Side-chain swaps in a minibinder against a putative Donghicola thioesterase

The target is a putative thioesterase from Donghicola, with the sequence: MGFTTARMTLIYHTPLTREDLRAQNVPDSWPFGIADRVHYGDLDTNSHVNNAVYLKWFENIRVQYFQAWDILKFQAGEPRVVLKSLAVEYHKEMFMNEDYVVAARTASFRNTSFRQEYAVYSGDLRVTGQAVIVMLQPDAPEKMALPDALKQRFIQVDGATAG

The starting design is a minibinder of 67 residues: SELEELLYRVRVEATLDDDKRVHATVRFGSGQVQRFDQPASPGYDPADFPLSDVDAILAEAQARLRQ

Here is the predicted structure of the unmutated complex.
């Protein structure tokens, strides 16, 4: 681990390594995160990032996570995922040109659902979120069991608990 | 500032029930709690949560706080 010789450039829009996440002060318990930079269009009239923008950041990281964990491949006939609930907690404001990381992890799961946690870091913790996600059959309103491989990955990579 | 931190510290929880109603609780750093129960706006993608309703709820809760 060559910390003093490591690359110092933050890479945007691509899943970060655990080493890169740690370098951005994201705790080790977050296995997945993507960096970006606050843009002018993210700001409200008070020059802070608009609270609604964070919901979109969580939506974006959620979709990227689903692809990375093979939950969705955006192909016909695949299982559907729907959100049952959402929670967001705003801790500290963000401003123009801040570099930030949106992180995601699965904290727990049941037979047909799982609970995700999200965080936004920009040097320190700014916003946290949670979602309960239900897996449904492709062409029916019925719930679908999470694949065993997915449950194992939640445990092994995210540190999730069955519950 | 301390006042800004209290006003910004807000938590929203929202659940979509089987009748497509959004149940939400907004809790401010001051300890004030507001509750909402309203139908989800038509046309939202079922694969996505009704995020525009959550945004509207937050805006309404903040407006009530200023009164």
């Amino acid at each position: 681990m060559g910390f003093t010789t490591a690359r110092m450039t933050l890479i945007y829009h691509t899943p970060l390594t655990r080493e890169d996440l740690r370098a951005q002060n994201v705790p080790d318990s977050w296995p997945f995160g993507i960096a970006d930079r606050v843009h002018y269009g993210d700001l409200d009239t008070n020059s802070h990032v608009n609270n609604a923008v964070y919901l979109k950041w969580f939506e974006n990281i959620r979709v990227q996570y689903f692809q990375a964990w093979d939950i969705l491949k955006f192909q016909a006939g695949e299982p559907r995922v729907v959100l049952k609930s959402l929670a967001v907690e705003y801790h500290k404001e963000m401003f123009m040109n801040e570099d930030y990381v949106v992180a995601a992890r699965t904290a727990s799961f049941r037979n047909t659902s799982f609970r995700q946690e999200y965080a936004v870091y920009s040097g320190d913790l700014r916003v946290t979120g949670q979602a309960v996600i239900v897996m449904l059959q492709p062409d029916a309103p019925e719930k679908m069991a999470l694949p065993d491989a997915l449950k194992q990955r939640f445990i092994q990579v995210d540190g999730a608990t069955a519950g | 500032s301390e006042l800004e931190e209290l006003l910004y510290r807000v938590r929203v929880e929202a659940t979509l029930d089987d009748d497509k109603r959004v149940h939400a609780t907004v809790r401010f750093g001051s300890g004030q709690v507001q509750r909402f129960d309203q139908p989800a706006s038509p046309g939202y993608d079922p694969a996505d949560f009704p995020l525009s309703d959550v945004d509207a709820i937050l805006a309404e809760a903040q407006a009530r706080l200023r009164q």

The site centres on a target strand that includes K84 to Y90. The binder's first strand pairs with it through backbone hydrogen bonds from V10, V12, A14 and L16. Nearby, the binder's second helix rests against the target's helical residues A52 and L55. All structures and outcomes here are computed, and none has been confirmed by experiment. Each variant is made from the best design so far, the incumbent, and compared with it.

The binder bearing Y8R is predicted to stick to the target about as well as the starting design. In the loop before the first strand, Y8 lies against target residues Y90 to E93. Arginine keeps only the contact with E93 but forms a salt bridge there, which may offset the lost packing. The starting design remains the incumbent.

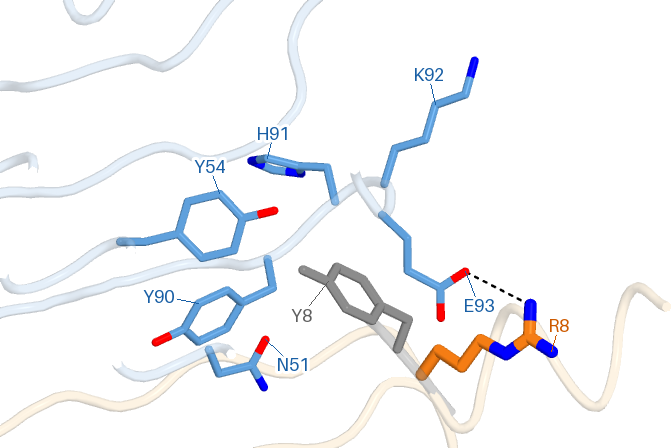
Y8R, with the old side chain in gray, the new one in orange, and target residues including Y90, H91, K92 and E93 in blue. Dashes in these pictures mark polar contacts in a single prediction; the text counts only contacts that most of the models share.

With A47N, the modelled interaction is reinforced. The alanine, in a binder loop, only grazes target V81 and V82, whereas asparagine packs against V82 and L136. The longer side chain appears to reach a surface that a methyl group cannot cover, and this variant becomes the incumbent.

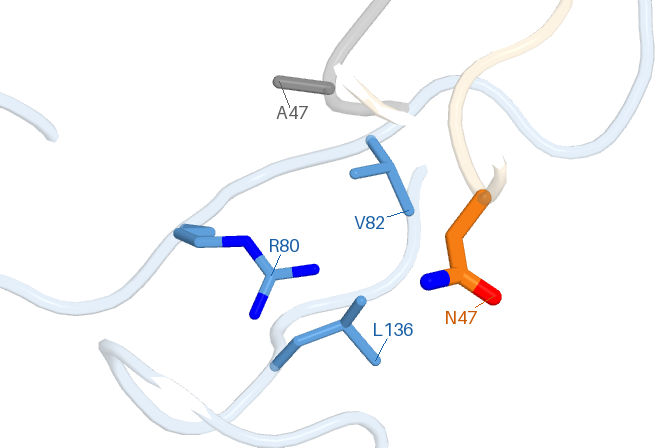
A47N beside target R80, V82 and L136, with the old binder laid onto the new pose.

Against the target, the F49D variant is predicted to perform far worse than the incumbent. The binder's loop residue F49 packs against target L83 and K84 and forms a backbone hydrogen bond with L83. Aspartate loses that bond and hardly meets the surface, the binder shifts, and the salt bridge from its D18 to target K84 disappears. A charge is probably poorly tolerated among the target's leucines, and new packing by binder P50 and L51 does not compensate.

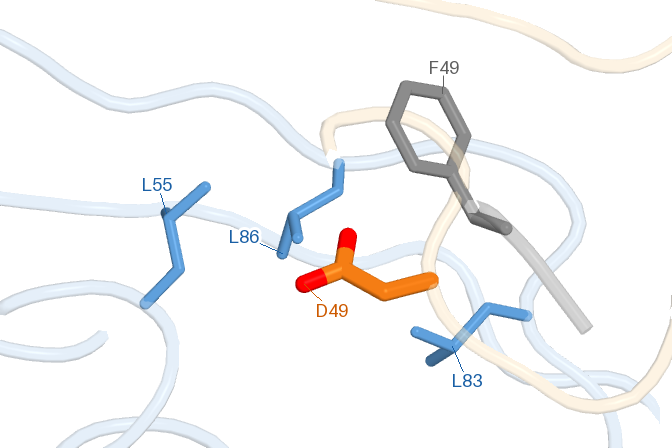
F49D near target L55, L83 and L86, with the old binder laid onto the new pose.

If the binder takes on R11N, its engagement with the target will likely be impaired. From the first strand, R11 lies against target E89 and forms a salt bridge with it. Asparagine is short and neutral and scarcely reaches E89, so the loss of both packing and charge pairing plausibly explains the decline.

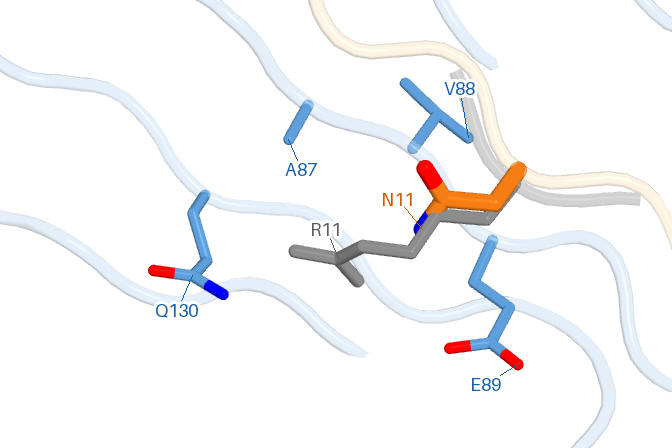
R11N opposite target A87, V88 and E89.

What E13I produces is weaker predicted binding. Glutamate and isoleucine at this strand position both pack against target A87. Isoleucine generally suits a strand, and the contacts do not explain why it fares worse here.

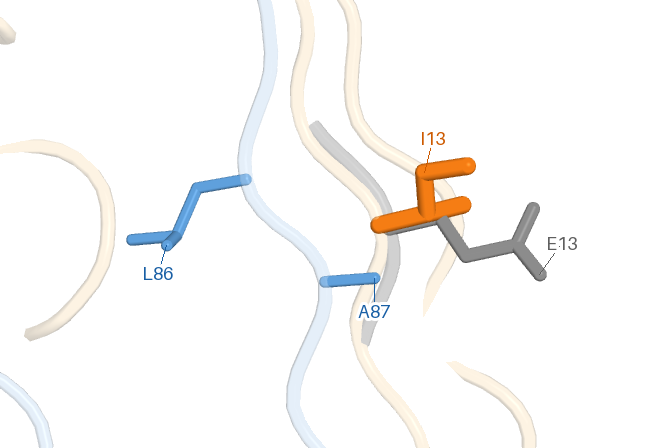
E13I beside target L86 and A87.

The binder bearing L16W and N47D is expected to hold the target far less well than the incumbent. Tryptophan retains the strand's hydrogen bonds to target K84 and adds packing against S85 and L86. In the loop, aspartate exchanges the asparagine's contacts with target V82 and L136 for a salt bridge with R80. Among other changes, binder V10 stops packing against target Y90. Either the added bulk or the lost loop packing could be responsible, since neither swap is tested alone.

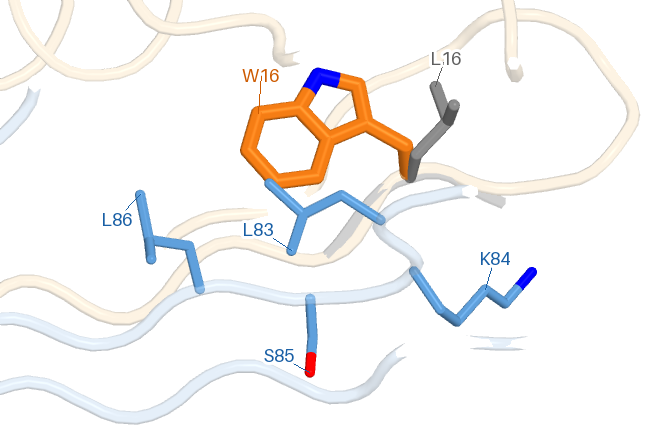
L16W alongside target L83, K84, S85 and L86.

With E13L, the computed interaction is undermined. Where glutamate rests against target A87, leucine only brushes L86 and A87. Isoleucine kept that contact and also fared worse, so lost packing cannot be the whole explanation. The position may simply prefer a polar or charged side chain, and E13 stays.

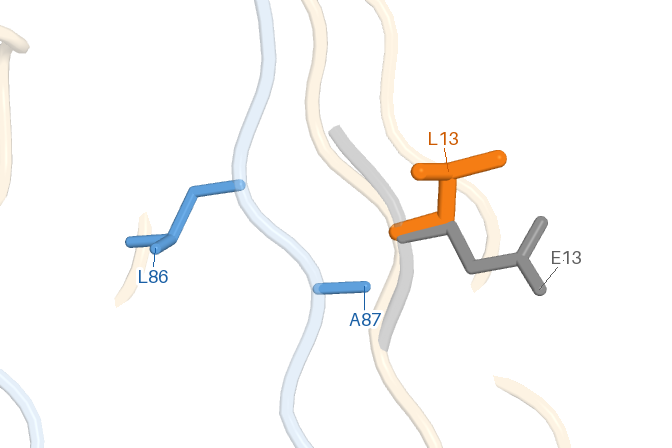
E13L beside target L86 and A87.

The V12L variant performs on par with the incumbent in the prediction. The strand's backbone hydrogen bond to target V88 persists, although binder L58 no longer packs against target Y90. There seems to be room for a slightly larger aliphatic group but no benefit from it, and valine is retained.

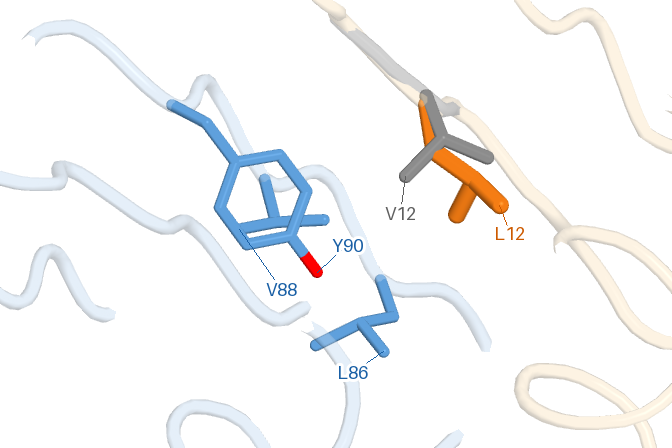
V12L facing target L86, V88 and Y90.

If the binder takes on Y8W and E13F together, its engagement will likely be severely impaired. In the current incumbent, Y8 contacts target H48, N51 and E93 and forms a hydrogen bond to the backbone of V49. Tryptophan loses that bond and lies against target H91, K92 and E93. Phenylalanine at position 13 touches target S85 as well as A87, while binder L16 loses a hydrogen bond to target K84. The result fits the other hydrophobic replacements of E13, but the effects of the two swaps cannot be separated.

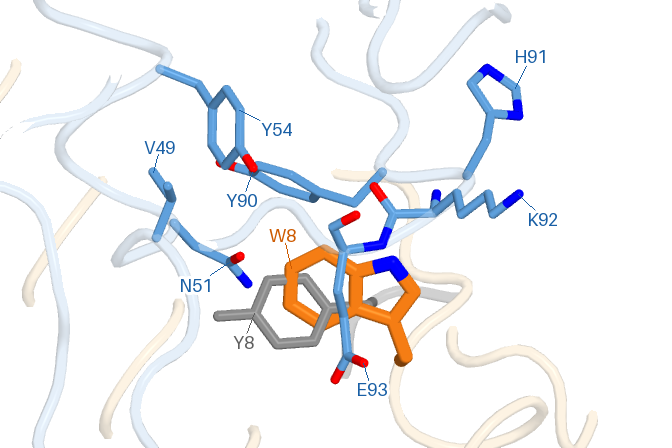
Y8W among target V49, N51, H91, K92 and E93.

What S1F produces in the model is weaker binding. Neither serine nor phenylalanine at the binder's amino terminus makes a lasting contact with the target, so the interface offers no explanation.

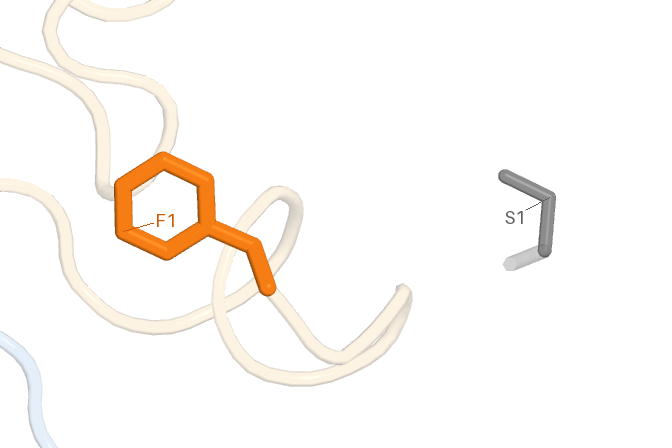
S1F, with the old binder laid onto the new pose and no target residue close enough to draw.

The binder bearing D55E is predicted to stick less well than the incumbent. On the second helix, both side chains pack against target A52, and the longer glutamate also forms a salt bridge with K56. Such a pair may not repay the cost of ordering and desolvating flexible side chains, though the contacts alone do not account for the decline.

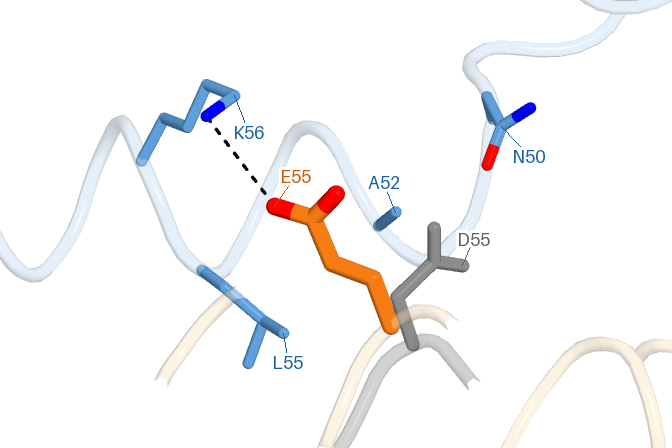
D55E near target A52, L55 and K56.

With E4T and R11H combined, the predicted interaction is greatly undermined. E4, on the first helix, has only a glancing contact with target N46, and threonine has no stable one. Histidine at position 11 gives up the arginine's packing and salt bridge with target E89. The parallel with R11N suggests that this loss matters, although E4T may contribute.

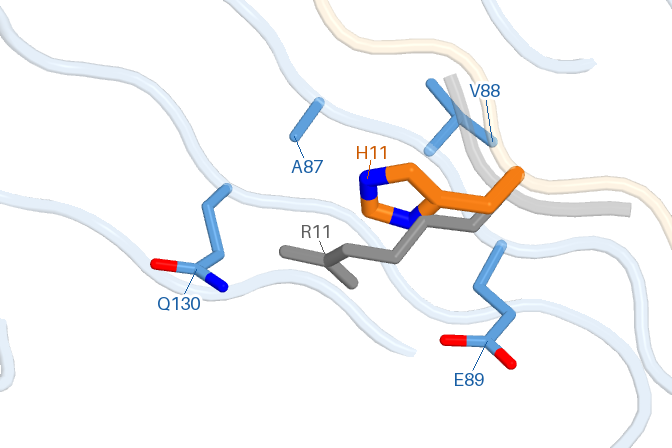
R11H opposite target A87, V88 and E89.

Against the target, the L58V variant is computed to perform worse than the incumbent. L58 extends from the second helix to target Y90, whereas valine makes only marginal contact with N51 and Y90. Binder V10 also loses its packing against that tyrosine. Valine is probably too short to fill this space, and its branched shape is generally less favorable in a helix.

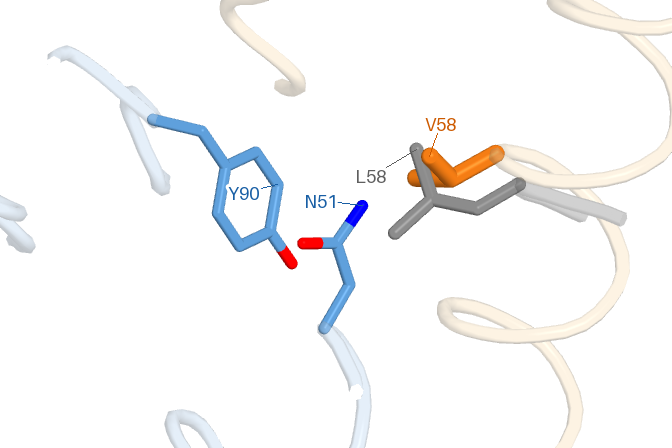
L58V beside target N51 and Y90.

If the binder takes on F49L, its engagement will likely be enhanced. Leucine preserves the backbone hydrogen bond and packing with target L83 and contacts S85 in place of K84. Elsewhere, binder Y8 gains a hydrogen bond to target H48. Taken with F49D, this suggests that the position needs a hydrophobic group and that leucine fits better than an aromatic ring. F49L joins A47N in the incumbent.

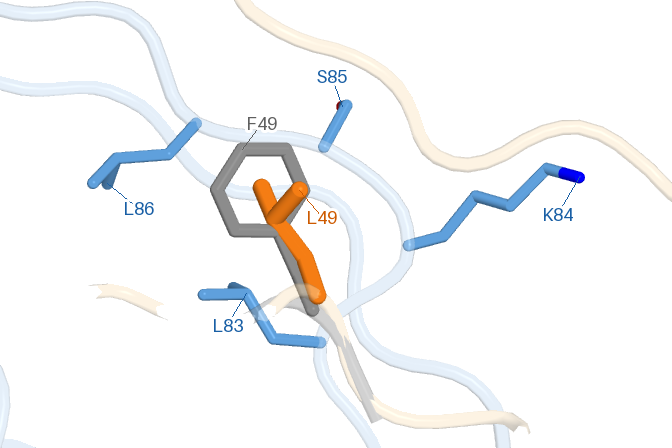
F49L against target L83, K84, S85 and L86.

What Y8R and R9I together produce is tighter predicted binding. In this loop, arginine at position 8 gives up the tyrosine's contacts with target H48, stays against E93 and forms a hydrogen bond to the backbone of Y90. Isoleucine at position 9 packs against target Y90, which R9 had hardly reached. Binder V12 also gains contact with that tyrosine, while L58 leaves it for target A52. Y8R alone was neutral, which points to R9I or to the combination, but that comparison used an earlier incumbent. Both swaps are carried forward.

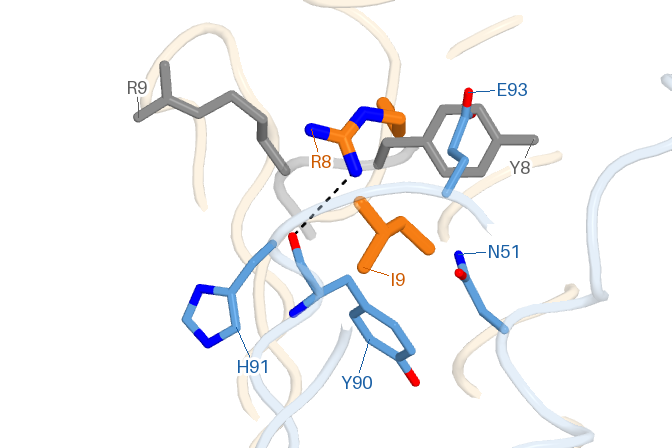
Y8R and R9I near target N51, Y90, H91 and E93, with the old binder laid onto the new pose.

The binder bearing L51H is expected to stick about as well as the incumbent. On the second helix, leucine lies against target E59, whereas histidine contacts L55 and K56 and forms a hydrogen bond to the K56 backbone. Meanwhile, binder R8 trades its hydrogen bond to target Y90 for a salt bridge with E93. These exchanges appear to balance, and the incumbent stands.

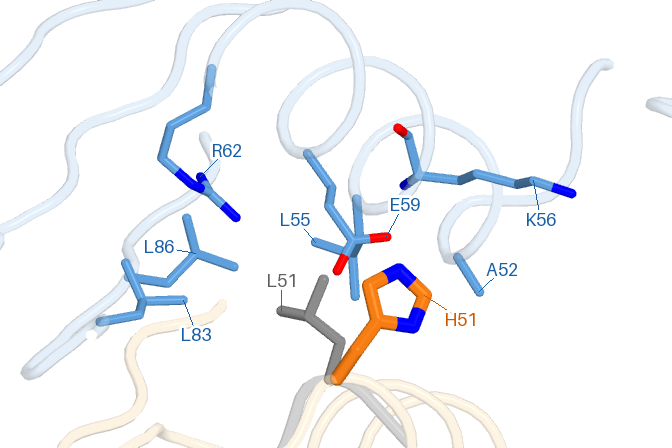
L51H among target L55, K56, E59 and R62.

The best design overall carries Y8R, R9I, A47N and F49L. Its interface is confidently predicted and ranks far above that of the starting design. Its sequence is: SELEELLRIVRVEATLDDDKRVHATVRFGSGQVQRFDQPASPGYDPNDLPLSDVDAILAEAQARLRQ

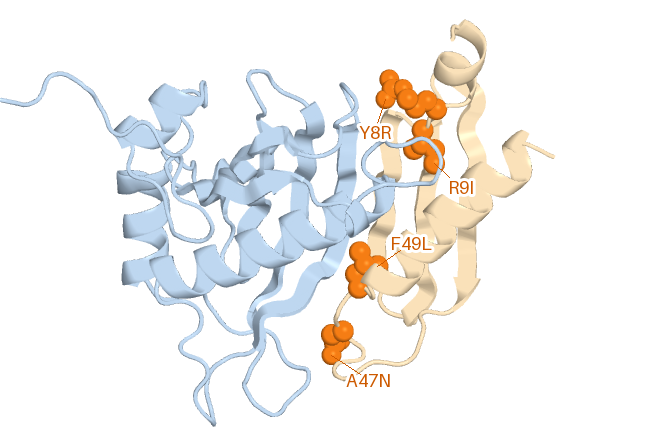
The whole final complex, with the target in pale blue, the binder in pale orange and the side chains that differ from the start as orange spheres.

For this target, the predictions favor a binder strand that pairs with K84 to Y90 through the backbone at positions 10, 12, 14 and 16. Along that strand they favor arginine at 11, opposite target E89, and glutamate at 13, while 12 accepts valine or leucine. Near target Y90 and E93, the preferred binder loop combines arginine at 8 with isoleucine at 9. At the other end of the site, they favor asparagine at binder position 47, against target V82 and L136, and leucine at 49, against target L83. The second helix does best with aspartate at 55 and leucine at 58, and tolerates leucine or histidine at 51.

The same predictions argue against a negative charge at binder position 49, hydrophobic residues at 13, shorter side chains at 11 or 58, and phenylalanine at the amino terminus. They also caution against judging a swap by its new contacts alone, since an added salt bridge or a larger aromatic surface can accompany weaker predicted binding.